# A nanobody against an Andreprevotia Hpt domain

The starting design was a 122-residue nanobody (VHH), modelled against a largely helical surface of an Hpt domain-containing protein from Andreprevotia. Every structure and binding outcome described here came from computation, not from experiment.

Target sequence: MFDPREELASIEATFVQLQQLLGMDMRGELLEAYFVTQDECLKRLAQALYAANSNEAVEAAHKLKGAAAQLGAAHMSVLCSQVEQHARAGRLDEVRRQWPPMSELAGQLGQALKR

Starting nanobody: QVQLQESGGGLVQAGGSLRLSCAASGTISSFYLMGWYRQAPGKERELVAGIFSSGLLLYADSVKGRFTISRDNAKNTVYLQMNSLKPEDTAVYYCAVIKQGESNIGELYQYWGQGTQVTVSS

Co-folded model of the target and the binder:
Amino acid sequence: MFDPREELASIEATFVQLQQLLGMDMRGELLEAYFVTQDECLKRLAQALYAANSNEAVEAAHKLKGAAAQLGAAHMSVLCSQVEQHARAGRLDEVRRQWPPMSELAGQLGQALKR
Amino acid sequence: QVQLQESGGGLVQAGGSLRLSCAASGTISSFYLMGWYRQAPGKERELVAGIFSSGLLLYADSVKGRFTISRDNAKNTVYLQMNSLKPEDTAVYYCAVIKQGESNIGELYQYWGQGTQVTVSS
Repeated sequence: MFDPREELASIEATFVQLQQLLGMDMRGELLEAYFVTQDECLKRLAQALYAANSNEAVEAAHKLKGAAAQLGAAHMSVLCSQVEQHARAGRLDEVRRQWPPMSELAGQLGQALKR
Repeated sequence: QVQLQESGGGLVQAGGSLRLSCAASGTISSFYLMGWYRQAPGKERELVAGIFSSGLLLYADSVKGRFTISRDNAKNTVYLQMNSLKPEDTAVYYCAVIKQGESNIGELYQYWGQGTQVTVSS
């Protein structure tokens, strides 16, 4: 349950603060790094679920959580945290249930922020 | 609280080198950005170099190719190697750590060191 407008506003607030701190616009570099990481981690997570590899699911979720936090993508960060916790507990059926909303949010971020 | 201690400043002739260090204490294992700023007399504080927790690096145009930022995660320490120093590099250099809020990752909190003087003579 998330509002894509709230997620985009959180990301924008992060960019505004970074512009003030750095005196430079880091939007392009941060978005490029983020989407490379998002694509890698989602692929790793899907493969981990197929192979029932809970340790790899933990690692992929943890990495995406950090990248989302760096971007200011608060909802993605929360989803990744929940996936990480379930994977650590071996509850891969819960991880699979969270895949559709995570994949949908990832697509929405790509549509809104790429190019 | 995060406490920051800079070292390595001093007087050097133009063309020389200095290496600044910033040792951080407290809960720094989850930083957002660590970096170096400088302020010359009568000027605004400006970013020199930074490193995100992801490893992404950034440099001010005026120092590219001459300065290198790096970190030692085991020591919670960030370094600034300054080569080919110019009189224009004379300033107080400040270490900064930026953290995100625990409840609101859209909020950034700044922690600053006391500064270390770098003086480059011609």

Residues are numbered sequentially along each chain, not by an antibody scheme. In CDR1, Y32 lay against target L18 and Q70 and hydrogen-bonded to the Q70 backbone. In CDR2, F52 met target L30 and Q70, S54 hydrogen-bonded to that same glutamine, and L58 touched target M26. From the framework, Y37 bonded to the backbone of target L21, and L47 covered target L22 and M24.

In CDR3, I98, L108 and Q110 gathered around target L21, with L108 also reaching target Q17 and L18. The backbones of binder G106 and L108 bonded to target Q17. Binder Q100 bonded to the backbone of target A69, and binder I105 rested on target A69, G72 and A74.

## CDR1 and CDR2 around target Q70

The first mutant combined L to V at position 33, F to Y at position 52 and S to R at position 54. With these substitutions, predicted association with the target deteriorated sharply. No reliable pose emerged, so there were no new contacts to read. A hydroxyl on the ring facing target L30, or a long arginine beside target Q70, may have been hard to accommodate, but the effects could not be separated.

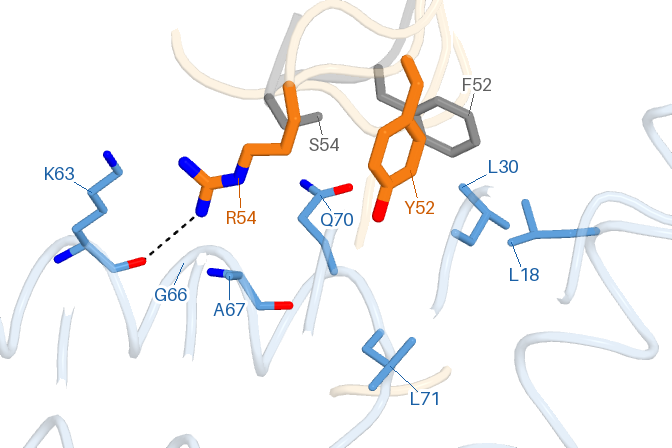
F to Y at position 52 and S to R at position 54, with old side chains gray, new ones orange, and target residues including L30 and Q70 blue. Throughout, dashed lines are the polar contacts of just the one model drawn; a bond that most other predictions lack is treated as absent in the text.

Predicted affinity after F to G at position 52 stood far below that of the baseline, the best design so far and still the starting one. The mutant could not be placed with confidence. Glycine has no side chain to replace the ring against target L30 and Q70, and it may also have made the loop more flexible.

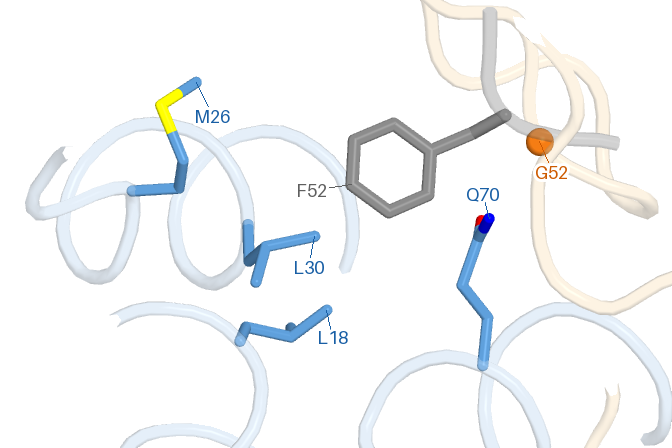
F to G at position 52, with target L18, M26, L30 and Q70.

The mutant with Y to F at position 32, F to L at position 52 and I to N at position 98 was predicted to bind much worse. Its pose, too, was uncertain. It lacked the tyrosine hydroxyl near target Q70 and the ring beside target L30, and had a polar amide where isoleucine had met target L21. Any of these could have contributed.

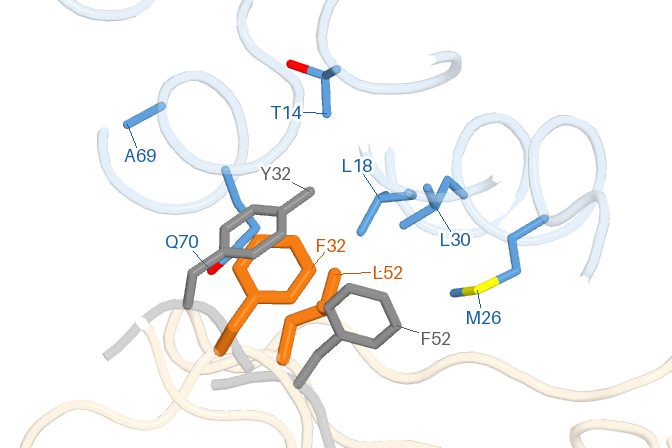
Y to F at position 32 and F to L at position 52, near target L18, L30 and Q70.

Y to M at position 32 helped computed binding, and this mutant became the baseline. Methionine gave up the tyrosine's contacts with target Q70 and lay against target T14 and L18, where its flexible, nonpolar chain may have fitted well. Target Q70 changed partners, losing binder F52 and the S54 hydrogen bond while bonding to binder S53 and the F31 backbone. Binder L56 also reached target M26.

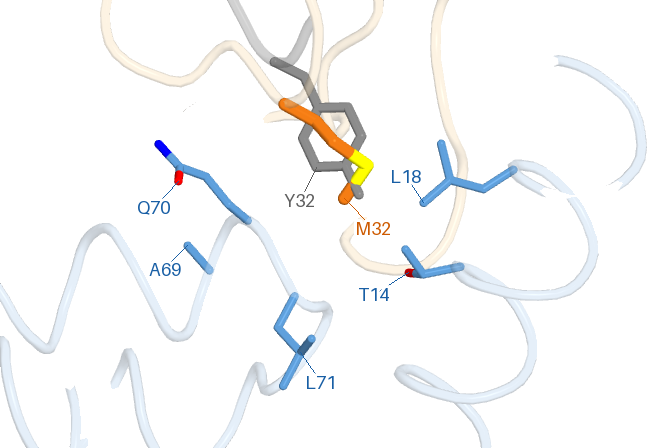
Y to M at position 32, near target T14, L18 and Q70.

## The three loops across the helical face

With G to S at position 106, the modelled grip on the target neither tightened nor loosened. Serine kept the backbone hydrogen bond to target Q17 and added contact with target S10. Losses elsewhere, including the bond from binder Q100 to target T14, may have offset that gain. The baseline kept its glycine.

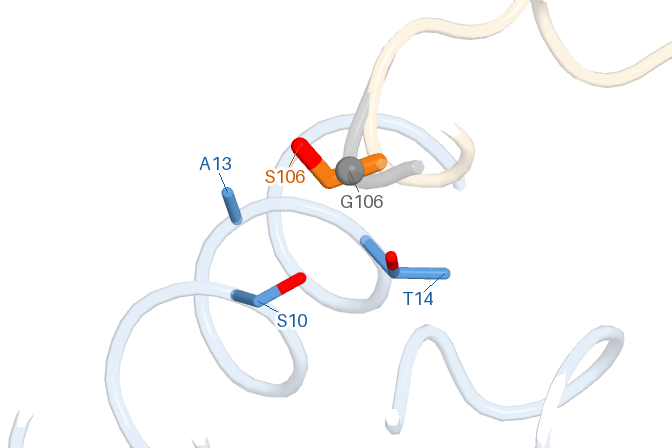
G to S at position 106, with target S10, A13 and T14.

Introducing S to N at position 30, M to Y at position 32 and L to P at position 58 increased predicted affinity, and all three were carried forward. The restored Y32 regained its contact and hydrogen bond with target Q70, while N30 had no lasting partner. P58 kept only M26 of the leucine's target neighbours, but binder L47 and F52 picked up the others, M24 and L22. The binder S54 backbone also bonded to target Q70. Proline may have settled CDR2 into a useful shape, although no mutant tested it alone.

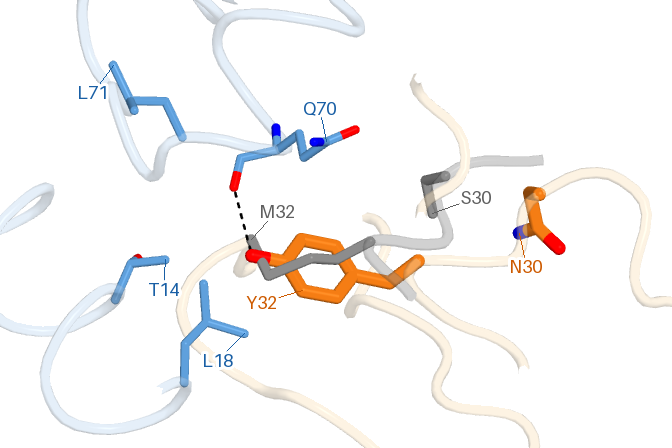
M to Y at position 32 and S to N at position 30, with target T14, L18 and Q70.

With F to Y at position 52 alone, predicted association deteriorated severely, and no trustworthy pose was found. The phenylalanine had sat among target L18, L22, L30 and Q70. Tyrosine adds only a hydroxyl, which suggested that this leucine-rich site lacked either room or a hydrogen-bond partner for it.

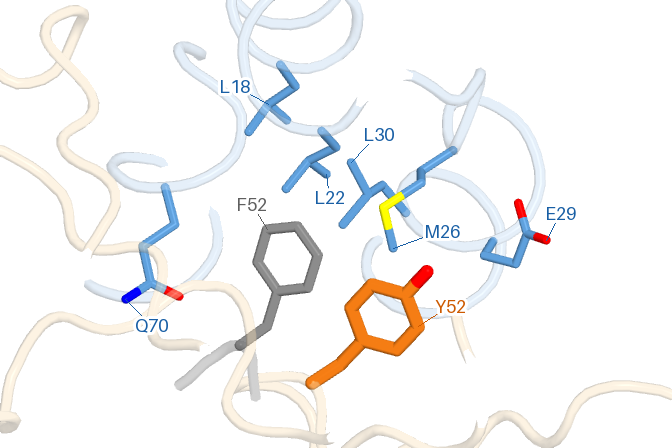
F to Y at position 52, among target L18, L22, M26, L30 and Q70.

After S to D at position 103, G to S at position 106 and Q to I at position 110, computed affinity stood above the baseline, and this mutant took its place. D103 made no steady contact, and S106 again reached target S10. I110 settled against target L21, which glutamine had only grazed. Binder L33 gained contact with target L22, and binder L108 gained target L18 and a backbone bond to target Q17. Better nonpolar packing was a plausible explanation, since the serine alone had been neutral in an earlier background.

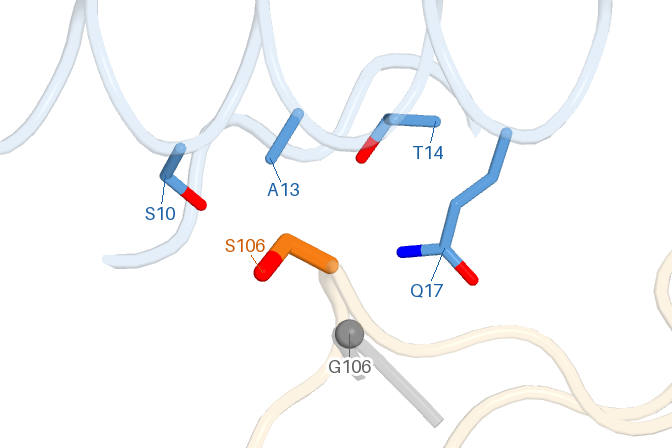
G to S at position 106, with target S10, A13, T14 and Q17.

## Contacts around target L18 and A69

The mutant carrying Y to L at position 32, I to L at position 105 and L to F at position 108 was expected to bind worse than the baseline. L32 still touched target Q70 but lost target L18 and the hydrogen bond. L105 and F108 kept their predecessors' neighbours, although the backbone bond from position 108 to target Q17 disappeared, as did a bond from binder S54 to target Q70. Nonpolar contact apparently did not make up for these losses.

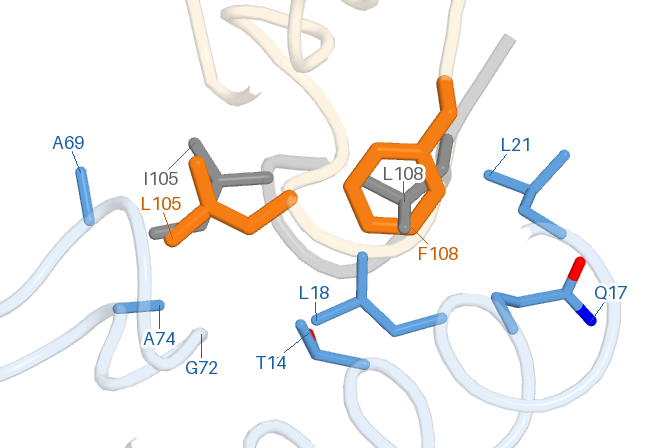
I to L at position 105 and L to F at position 108, with target Q17, L18, L21, A69 and A74.

With Y to R at position 32, S to G at position 54 and I to V at position 105, the modelled grip loosened greatly. Arginine kept the bond to the target Q70 backbone but left target L18. G54 lost the serine's bonds to target Q70, and the shorter V105 no longer held target A69, G72 and A74. The pose shifted, and framework contacts with target L21, L22 and M24 were lost as well.

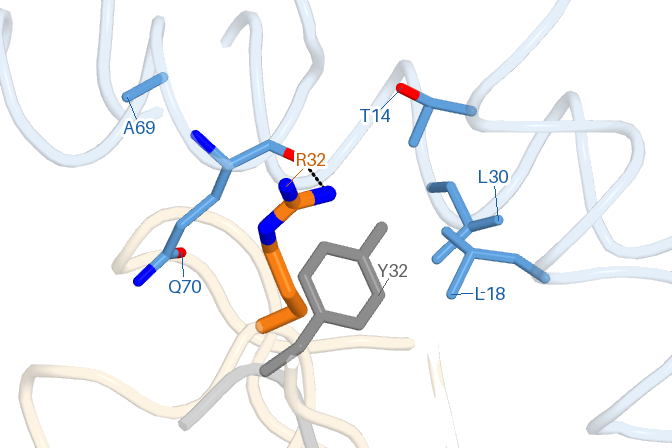
Y to R at position 32, near target L18, A69 and Q70.

Introducing F to I at position 31 left predicted affinity essentially unchanged. Neither residue made lasting contact with the target, which probably explained the tolerance. The substitution was not kept.

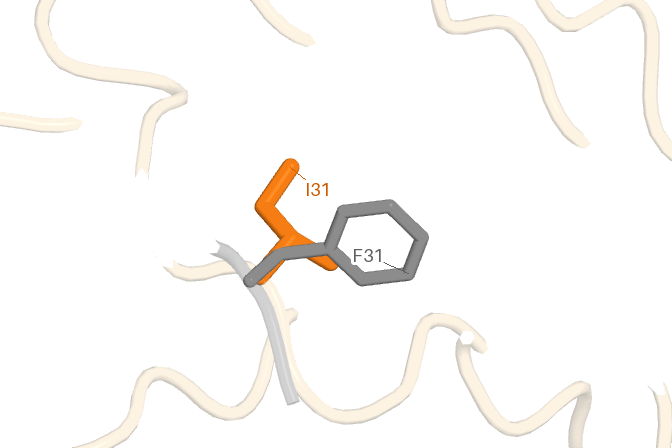
F to I at position 31, with no target residue close enough to be drawn.

## CDR3 along target Q17 and L21

With L to Q at position 56, S to F at position 106 and L to K at position 108, computed association deteriorated. The binder adopted a different pose, in which F106 lay against target T14, L18, L30 and Q70. Q56 lost the leucine's contacts with target E29 and L30, and K108 lost those with target Q17, L18 and L21. The new aromatic contacts seemed not to compensate for replacing two interface leucines with a polar and a charged residue.

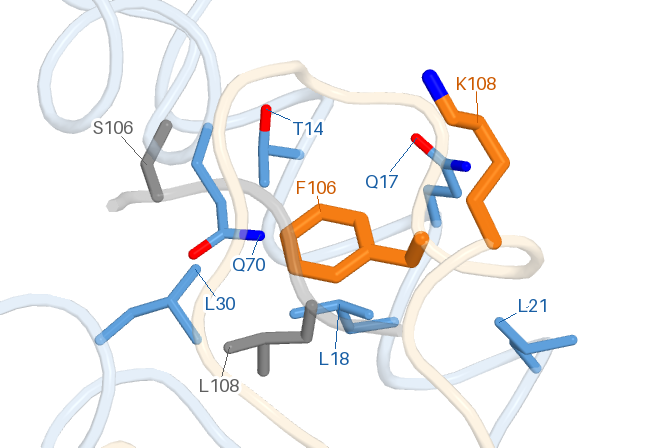
S to F at position 106 and L to K at position 108, with the old binder laid onto the new pose near target Q17, L18, L21 and Q70.

Predicted affinity after I to V at position 98, Q to L at position 100 and L to T at position 108 stood far below the baseline. V98 still reached target L21. L100, whose side chain cannot hydrogen-bond, lost the link to the target A69 backbone. T108 bonded to target Q17 but no longer covered target L18 and L21. The contacts thus pointed toward positions 100 and 108 without apportioning the cost.

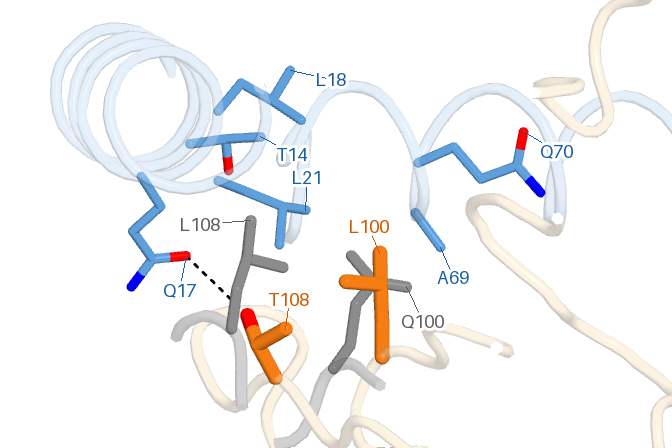
L to T at position 108 and Q to L at position 100, with target Q17, L18, L21 and A69.

The mutant with N to S at position 30, S to G at position 106 and I to Q at position 110 was predicted to bind worse. All three were returns to starting residues. Position 30 stayed out of steady contact, G106 lost target S10, and Q110 only brushed target L21. Binder L108 also lost its backbone bond to target Q17. This supported the value of the three baseline residues as a group.

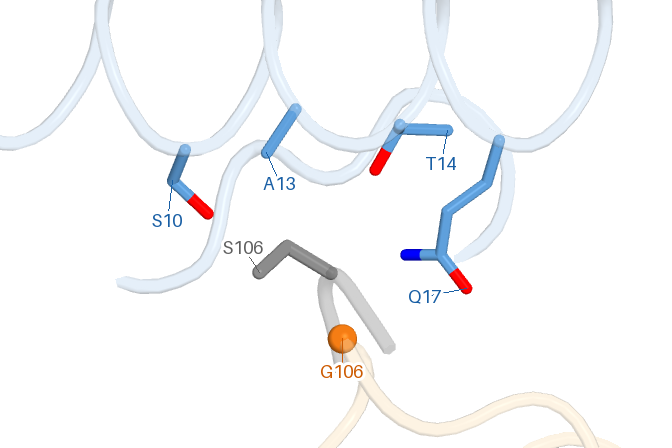
S to G at position 106, with target S10, A13, T14 and Q17.

## The target surface from A69 to A74

I to N at position 105 hurt computed binding. Asparagine made no persistent contact where isoleucine had covered target A69, G72 and A74, and binder S106 lost target S10. Alanines and glycine offer little side-chain chemistry for a polar amide, so this patch probably preferred a nonpolar partner.

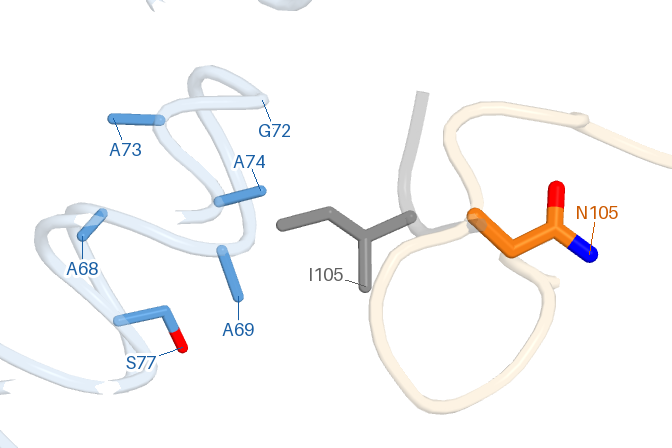
I to N at position 105, near target A69, G72 and A74.

With Q to H at position 100, the predicted grip loosened. Histidine touched target A69 but did not bond to its backbone, and binder S54 lost a bond to target Q70. The rigid ring may have been unable to place a hydrogen-bond donor where the flexible glutamine had.

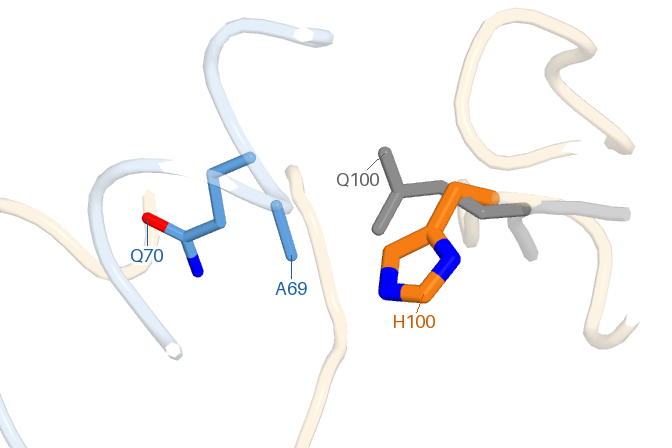
Q to H at position 100, with target A69 and Q70.

## The target helix bearing Q17, L18 and L21

Introducing Y to R at position 32, L to F at position 56 and L to V at position 108 greatly decreased modelled affinity. R32 again held target Q70 without L18, and F56 exchanged target L30 for M26 while keeping E29. V108 retained only a contact with target Q17, without the hydrogen bond. Target L18 thereby lost binder positions 32 and 108, and binder F52 withdrew from it too, a likely source of the decline.

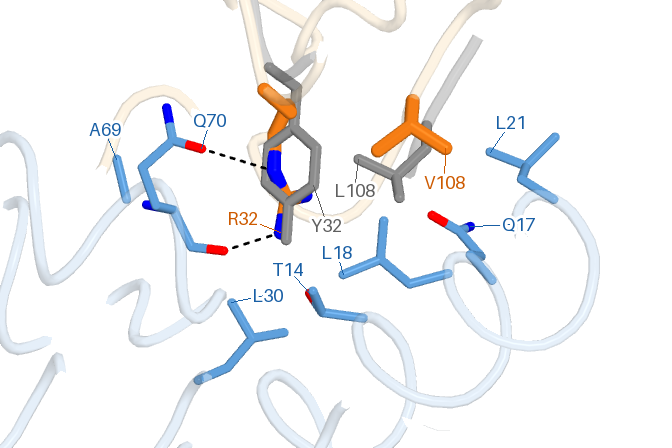
Y to R at position 32 and L to V at position 108, with target Q17, L18, L21 and Q70.

With E to S at position 107, predicted association seemed to hold. Both residues only skimmed target Q17, so the negative charge appeared to matter little. The baseline stayed as it was.

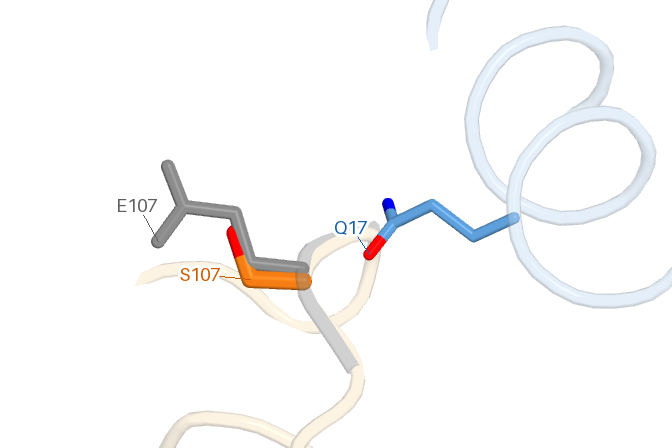
E to S at position 107, beside target Q17.

Computed affinity after I to R at position 110 stood about level with the baseline, which was retained. Arginine lay against target L21 and hydrogen-bonded to its backbone, while binder L56 gained target M26. The arginine's aliphatic stem probably stood in for isoleucine, and the cost of partly desolvating its charge may have cancelled the new bond.

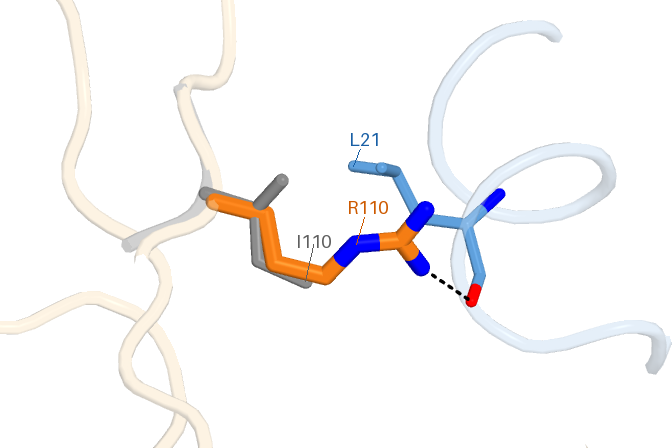
I to R at position 110, beside target L21.

## The whole interface

The best design was the baseline established by S to D at position 103, G to S at position 106 and Q to I at position 110. It also carried S to N at position 30 and L to P at position 58. Its interface was modelled with confidence, and it was predicted to bind far better than the start.

Final nanobody: QVQLQESGGGLVQAGGSLRLSCAASGTISNFYLMGWYRQAPGKERELVAGIFSSGLLPYADSVKGRFTISRDNAKNTVYLQMNSLKPEDTAVYYCAVIKQGEDNISELYIYWGQGTQVTVSS

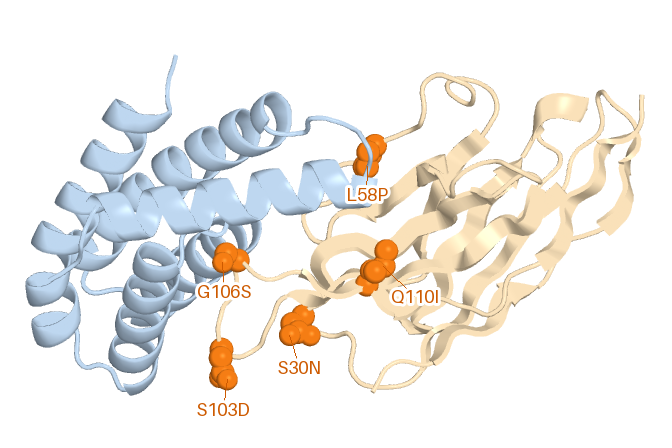
The final complex, with the target pale blue, the binder pale orange and side chains that differ from the start as orange spheres.

The predictions favored nonpolar cover over target L18, L21, L22, M26 and L30. Binder F52 had the clearest support, since both glycine and tyrosine caused large predicted losses on their own. Leucine appeared to suit position 108, though its replacements were tested only in combinations. Binder L33, Y37, L47, L56, P58, I98 and I110 completed this surface, with arginine also tolerated at 110. The patch at target A69, G72 and A74 favored nonpolar isoleucine at binder position 105.

Around that surface, the favored design made hydrogen bonds from Y32 and S54 to target Q70, from Q100 and Y37 to the backbones of target A69 and L21 respectively, and from the S106 and L108 backbones to target Q17. Position 32 did well with tyrosine or methionine, both of which reached target L18, while positions 31 and 107 accepted the substitutions tried. The predictions argued against removing or hydroxylating the ring at 52, placing asparagine at 105 or histidine at 100, and combining substitutions that withdrew contacts from target L18 and L21.